# Editing a minibinder against an SD-repeat containing protein B domain

An arginine stands on one strand of this target, offering a binder a positive charge, hydrogen-bond donors and a long aliphatic stem to lean on. The site continues along that strand to a patch of aromatic side chains. The target is an SD-repeat containing protein B domain-containing protein from the FCB group, possibly just one domain of it, and the binder was a 74-residue minibinder. All complexes described here were modelled, and every outcome is a prediction drawn from those models, with nothing measured.

Target sequence: MNSGPSFGGTASIDGGVSVDASPWPGLAGWCVELSGPVSATAVTDASGAYLFFGLPAGTYTVCETVQPGWHQTFPTSGPTCATGFGWTTTLLEGRGNSYIDFWNLTP

Starting binder: GKYEEPKEISIIVKVPKEYAKEAYIAFVELAERIDKILLKIPGLYYYIRVQNYPDDPDYVLIKLEVTYALELEQ

Modelled complex:
């Protein structure tokens, strides 16, 4: 699941979905949704990482889908997603924004 | 390729773990300000990471790493 489509651009967004407790272990199998000049969905890998590559420059919103039994604890503000908050980020050509992260807890 | 090994510049702070989220957000804001200043430099990648502080579990390190590859040949 790591060869998602290229959208004819040169920018990228990546990050992780993690447990909000040291050492921030990754959560595999979580959906991350991108919207903006293009739209896409990624699923986190075994380390909790996701990647959107080949993106045109522009402003994007990134959301996670919080799984049943979990609640999002980070980000604590930002655009409202279907489950929790997300991130707005602006990409320039040739840029990689590798800090769009989501932290979560389960009781 | 014709590049040297990518160069990495890091800014690292040690903070009490209860401030990790605030420090992370501050580093995102810093990265976005830096990126606006560096408009003409291609190939910039910005990473922000949270790690345990090895000597004291009540602290974390928040790292902003900027990785780039510049064309150095004339």
């Amino acid at each position: 699941m790591n060869s998602g489509p290229s959208f004819g651009g040169t920018a990228s967004i990546d990050g992780g979905v993690s447990v909000d407790a040291s050492p921030w272990p990754g959560l595999a199998g979580w959906c991350v949704e991108l919207s903006g000049p293009v739209s896409a969905t990624a699923v986190t890998d075994a380390s909790g990482a996701y990647l959107f590559f080949g993106l045109p420059a522009g402003t994007y919103t990134v959301c996670e889908t919080v799984q049943p039994g979990w609640h999002q604890t980070f980000p604590t503000s930002g655009p409202t997603c279907a489950t929790g908050f997300g991130w707005t980020t602006t990409l320039l050509e040739g840029r990689g924004n590798s800090y769009i992260d989501f932290w979560n807890l389960t009781p | 390729g014709k590049y040297e090994e990518p160069k990495e510049i890091s800014i690292i702070v040690k903070v009490p773990k209860e401030y990790a989220k605030e420090a992370y957000i501050a580093f995102v804001e810093l990265a976005e300000r830096i990126d606006k200043i560096l408009l003409k430099i291609p190939g910039l990648y910005y990473y922000i990471r949270v790690q345990n502080y090895p000597d004291d579990p009540d602290y974390v390190l928040i790292k902003l790493e900027v990785t780039y590859a510049l064309e150095l040949e004339q």

In the starting model, the binder's second strand paired with the target backbone at Gly94, Gly96 and Ser98. Its first helix lay across target Phe74, Trp87, Tyr99 and Trp103, while binder Asp35 formed a salt bridge with the arginine, Arg95. Each variant was built on the best design so far, called the reference, and compared with it.

## L44F

Binder Leu44, in the second strand, rested against target Arg95 and shared a backbone hydrogen bond with Gly96. With phenylalanine in its place, the modelled interface was essentially unchanged, and the edit was not kept. Phe44 made the same contacts, and binder Tyr45 now also touched Arg95. The arginine's stem seemed to accept a ring as readily as an aliphatic group.

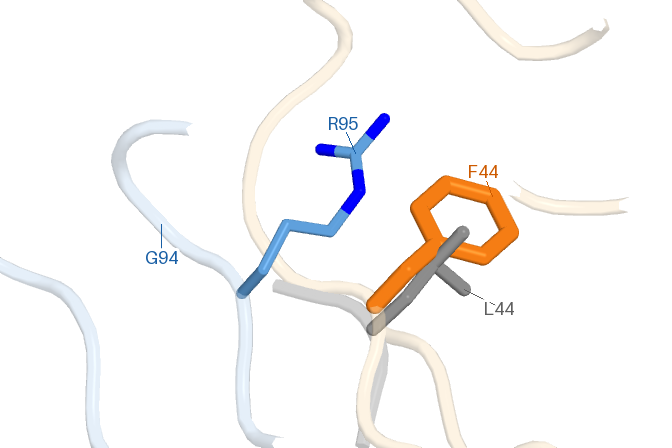
L44F beside target Gly94 and Arg95, with the old side chain in gray, the new one in orange and target residues in blue. Dashes in these pictures mark polar contacts in a single prediction; the text follows the consensus of the predictions, so the two can differ.

## V60D

Val60, on the binder's third strand, packed against target Trp24. Changing it to aspartate was predicted to destabilize the complex, so the reference stood. Asp60 found no lasting partner and the binder shifted. The helix made new contacts with target Trp87, Tyr99 and Trp103, but binder Ala20 left Trp103, and Lys21 lost Phe74 and its hydrogen bond to Thr73. A carboxylate is probably a poor substitute for a nonpolar group against an indole ring.

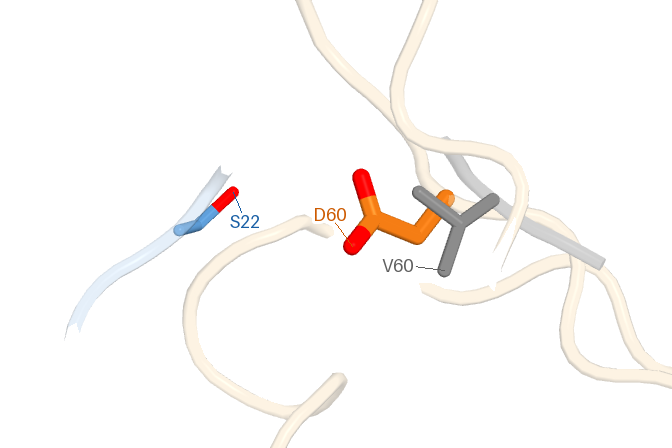
V60D near target Ser22, with the old binder laid onto the new pose.

## A20V and K21R

In the helix, binder Ala20 touched target Trp103. Its neighbour Lys21 formed a salt bridge with target Asp20, hydrogen-bonded to the Thr73 backbone and lay against Thr73, Phe74 and Trp103. Substituting valine and arginine left predicted stability about level, and neither was retained.

Val20 additionally reached target Trp24. Arg21 preserved the polar interactions but no longer packed on Thr73, and binder Tyr45 picked up hydrogen bonds to target Asp14 and Ser98. The extra contacts brought no clear net benefit.

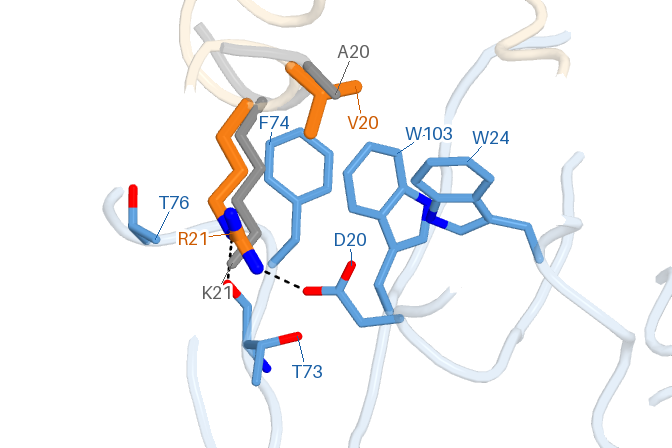
A20V and K21R among target Asp20, Trp24, Thr73, Phe74, Thr76 and Trp103.

## D35R and Y46M

This variant put arginine at binder Asp35, the helix's salt-bridge partner for target Arg95, and methionine at Tyr46, which paired through its backbone with target Gly96 and Ser98 and packed on Tyr99. The modelled interface deteriorated severely, and the pair was dropped. The binder could not be placed reliably, leaving no new contacts to interpret. Setting a positive charge beside Arg95 is an obvious suspect, but the missing ring at position 46 could also have contributed.

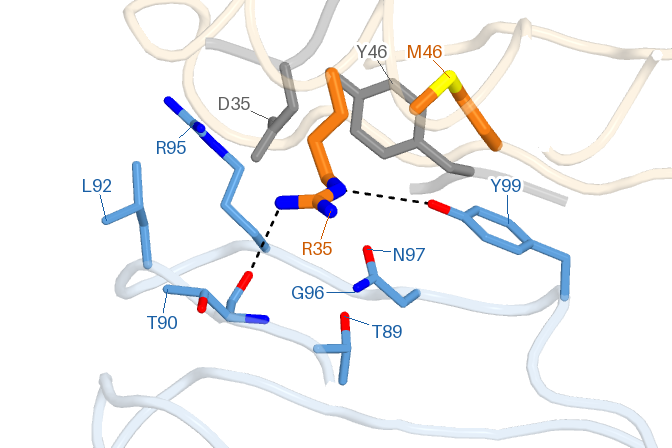
D35R and Y46M with target Thr89, Thr90, Leu92, Arg95, Gly96, Asn97 and Tyr99.

## Q51E

Gln51 sat in the binder's second strand without any steady contact with the target. Glutamate here was predicted to stabilize the complex, and this variant became the reference. Glu51 did not engage the target either, so the contacts offer no explanation. An effect on the binder's own fold is conceivable.

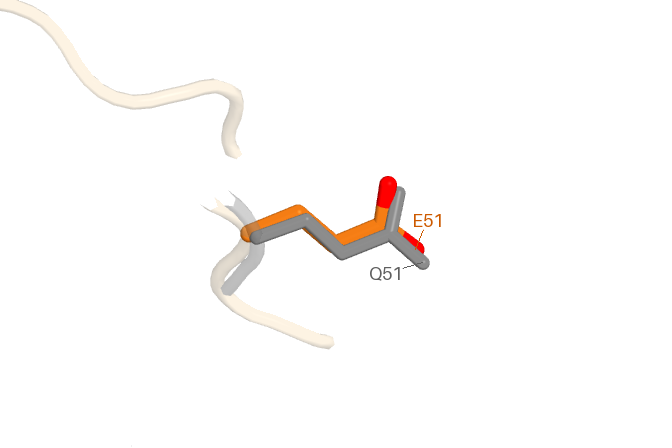
Q51E, with no target residue close enough to be drawn.

## P42Q

Binder Pro42, in the loop leading into the second strand, only grazed target Arg95. Its replacement by glutamine made the modelled interface deteriorate sharply, so proline stayed. Gln42 brushed target Glu93 and Gly94, and binder Asp35 gained a hydrogen bond to Arg95 involving the backbone. Such small changes hardly account for the result. Proline restricts the backbone, and it may have held the loop in a shape suited to Arg95 and the strand pairing.

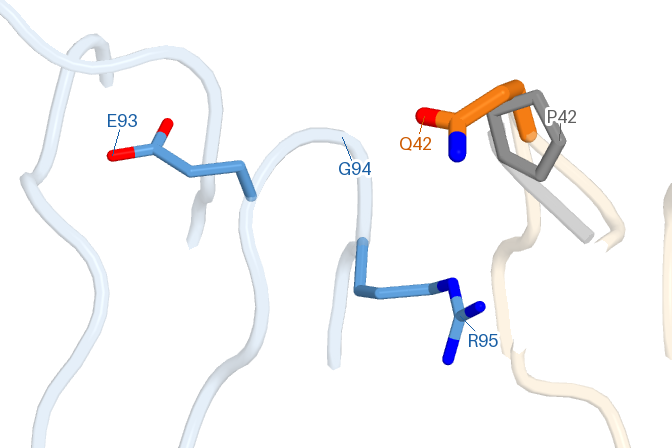
P42Q beside target Glu93, Gly94 and Arg95.

## L44V and I48W

Both edits fell in the pairing strand. Valine replaced binder Leu44, which lay against target Arg95, and tryptophan replaced Ile48, which packed on Tyr99 and in this reference made a backbone hydrogen bond to Ser98. Together they were predicted to destabilize the complex greatly and were discarded. No trustworthy binding arrangement emerged. An indole may have been too bulky beside Tyr99, though the shorter side chain at position 44 could not be ruled out.

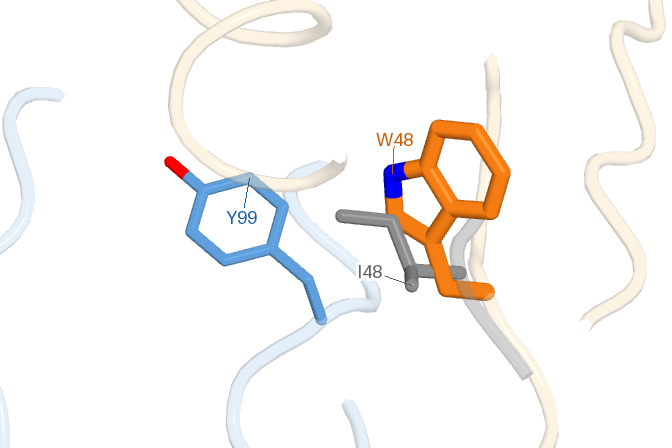
I48W next to target Tyr99.

## Y46L

Here binder Tyr46, with its backbone bonds to target Gly96 and Ser98 and its ring against Tyr99, was changed alone to leucine. The modelled interface deteriorated, and the reference was unchanged. Leu46 kept the same partners, so the difference presumably lay in the quality of packing. A broad, flat ring may cover this surface, or support the binder's fold, better than a branched chain.

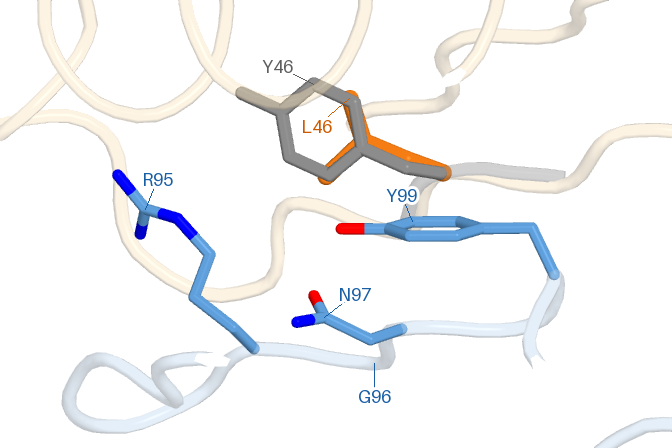
Y46L with target Arg95, Gly96, Asn97 and Tyr99.

## V50P

Further along the strand, binder Val50 touched target Trp24 and Trp103. Proline was predicted neither to stabilize nor to destabilize the complex appreciably, and was not adopted. Pro50 contacted both tryptophans. Proline often disrupts strands, but this position lay beyond the stretch paired with the target, where a compact nonpolar group apparently sufficed.

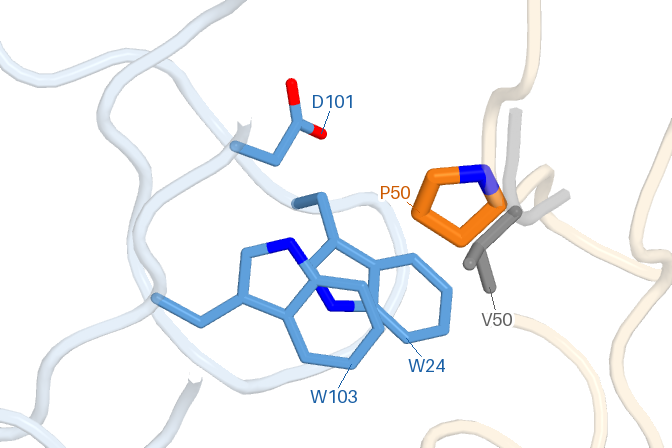
V50P among target Trp24, Asp101 and Trp103.

## Y24F

Binder Tyr24 projected from the helix onto target Phe74, Trp87, Tyr99, Asp101 and Trp103, hydrogen-bonding to Asp101 and the Tyr99 backbone. Removing its hydroxyl made little difference to the modelled interface, and the reference kept its tyrosine. Phe24 lost the hydrogen bonds but retained all the packing, suggesting that the ring did most of the work. A partly buried hydroxyl may only repay the cost of leaving water.

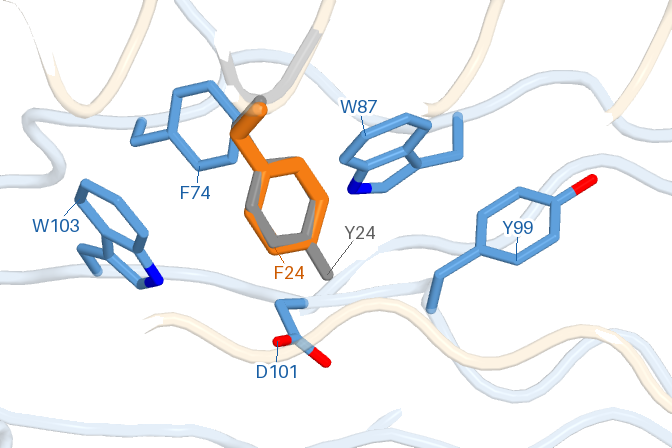
Y24F against target Phe74, Trp87, Tyr99, Asp101 and Trp103.

## I48D

This edit placed aspartate at binder Ile48, which paired with the target Ser98 backbone and leaned on Tyr99. A large destabilization was predicted, and the variant was set aside. Its position on the target was too uncertain to assign contacts. Aspartate favors strands poorly and would bring a charge to a nonpolar contact, either of which could have undermined the pairing.

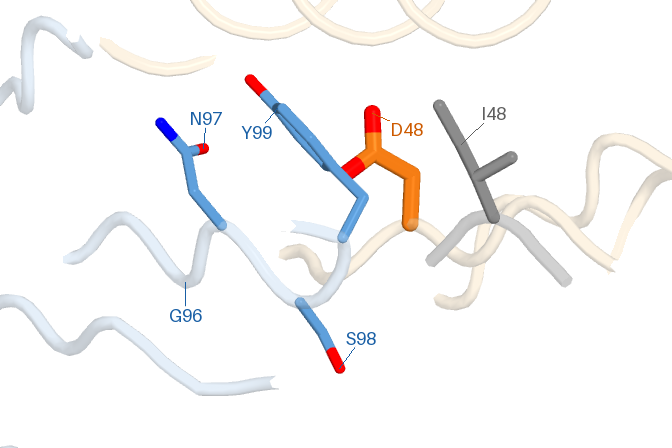
I48D with target Gly96, Asn97, Ser98 and Tyr99, the variant laid onto the earlier design's pose.

## I48V

Valine shortened the same isoleucine, beside target Ser98 and Tyr99, by one carbon. The modelled interface again deteriorated greatly, and Ile48 remained. Val48 still touched Tyr99, but the backbone bond to Ser98 was gone, and binder Asp35 no longer packed on Arg95. Since valine is both nonpolar and well suited to strands, those properties were evidently not enough. The position seemed to need isoleucine's particular size and shape.

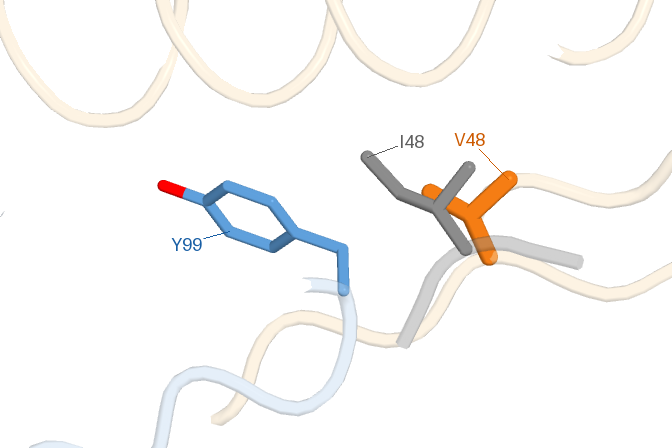
I48V next to target Tyr99.

## Y24F and L44I

Phenylalanine again replaced binder Tyr24 on the aromatic patch, now alongside isoleucine for Leu44, which contacted target Arg95 and Gly96. The combination was predicted to stabilize the complex, and both edits entered the reference.

Phe24 packed on target Phe74, Trp87, Tyr99 and Asp101, without the hydrogen bonds or, in this model, the Trp103 contact. Ile44 kept leucine's interactions and added a backbone bond to Gly94. Y24F alone had been neutral, which points toward L44I, perhaps because a β-branched residue steadied the start of the strand. L44I was never tried alone, however, so the gain may have needed both.

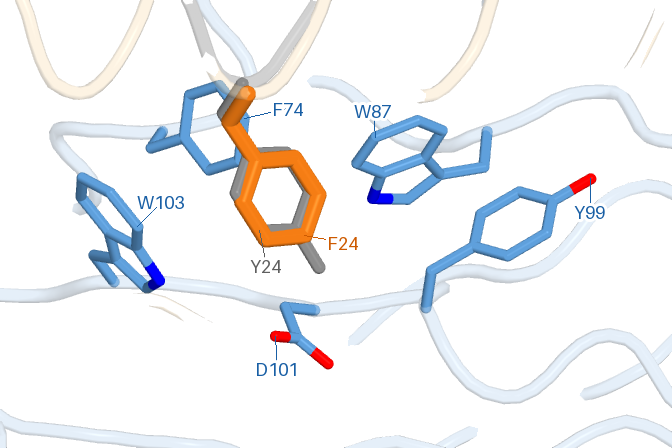
Y24F with target Phe74, Trp87, Tyr99, Asp101 and Trp103.

## G43L

In this reference, binder Gly43 made only glancing contact with target Gly94 and Arg95 at the start of the second strand. With leucine there, the modelled interface improved, and the edit was carried forward. Leu43 was just as marginal to the target, so new packing did not explain the gain. Replacing a flexible glycine may have helped the strand hold an extended conformation.

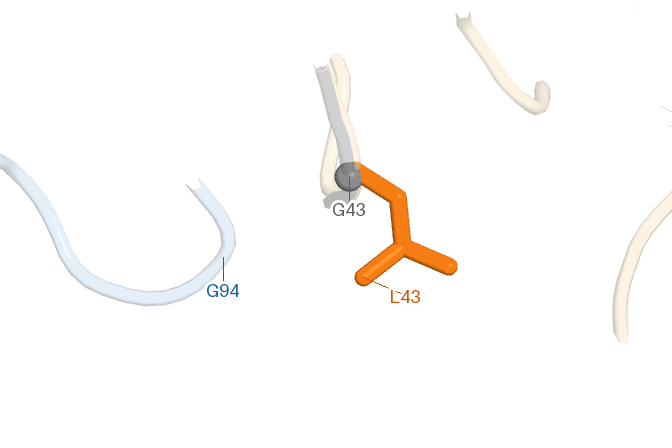
G43L beside target Gly94.

## Y45H and Y46L

Binder Tyr45 hydrogen-bonded to target Asp14 and Ser98 and lay over Gly96 and Ser98, while Tyr46 paired with the target strand and touched Tyr99. Changing them to histidine and leucine was predicted to destabilize the complex, and both tyrosines were kept. His45 maintained the packing but lost the hydrogen bonds, and Leu46 had the same partners as tyrosine. Because Y46L alone had been unfavorable in an earlier reference, the histidine's share was unclear.

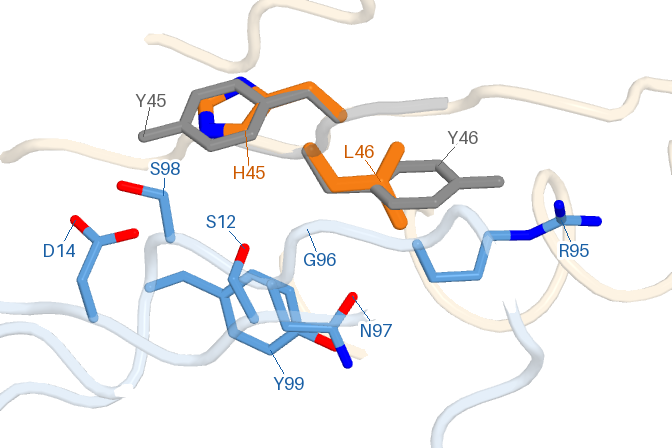
Y45H and Y46L with target Ser12, Asp14, Arg95, Gly96, Asn97, Ser98 and Tyr99.

## Y46R

Arginine was substituted for binder Tyr46, again at the contact with target Gly96, Ser98 and Tyr99. The modelled interface deteriorated, leaving the reference in place. Arg46 kept those contacts and hydrogen-bonded to target Asn97, and binder Glu32 gained a hydrogen bond to Tyr99, but Asp35 stopped packing on Arg95. As with leucine, loss of the ring was a plausible cause, and the added polar contacts did not compensate.

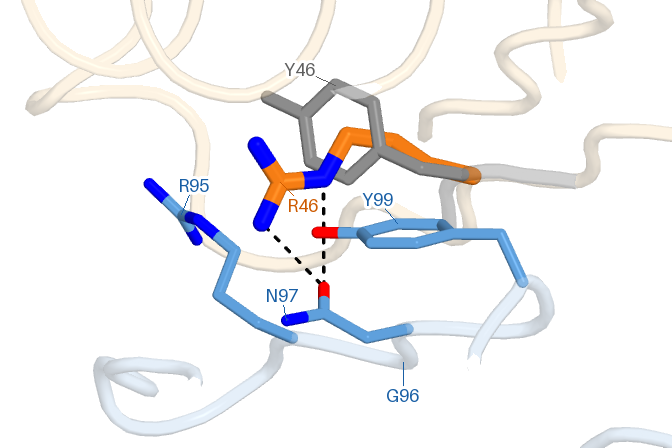
Y46R with target Arg95, Gly96, Asn97 and Tyr99.

## The resulting design and what the target favored

The best design overall carried Y24F, G43L, L44I and Q51E. Its modelled interface was well defined and greatly improved over the start.

Final binder: GKYEEPKEISIIVKVPKEYAKEAFIAFVELAERIDKILLKIPLIYYYIRVENYPDDPDYVLIKLEVTYALELEQ

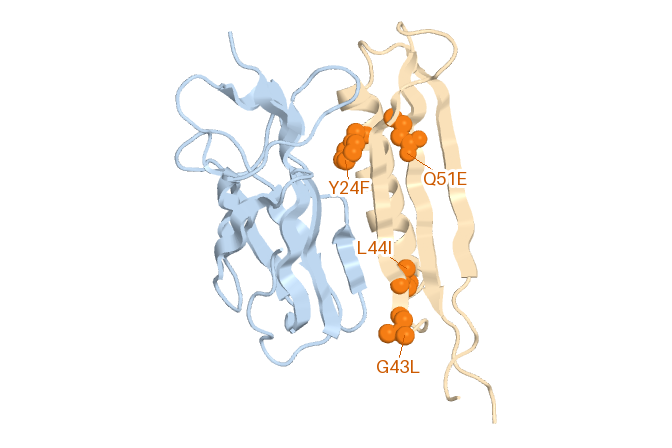
The whole final complex, with the target pale blue, the binder pale orange and the side chains that differ from the start as orange spheres.

The predictions favored a well-ordered binder strand paired with target Gly94, Gly96 and Ser98. They preferred proline at binder position 42, leucine over glycine at 43, isoleucine at 44 (together with Phe24), tyrosine at 46 and, emphatically, isoleucine at 48, the last two against target Tyr99. Tyr45 bonded to target Asp14 and Ser98, and Asp35 met Arg95, though neither was tested alone. Glutamate was favored at 51 for no visible reason.

On the aromatic patch, the models suited a ring at binder position 24, with or without a hydroxyl, nonpolar packing from Ala20, Ile25 and Val28, and a long basic side chain at 21 for target Asp20. Compact nonpolar residues served at binder positions 50 and 60, against target Trp24.

The predictions argued against aspartate at 48 or 60, shortening Ile48, and giving up Pro42 or the ring of Tyr46. Extra bulk at 48 and a positive charge at 35 were also suspect, although each was seen only with a second edit. Throughout, close fit and backbone shape appeared to matter more than added side-chain hydrogen bonds.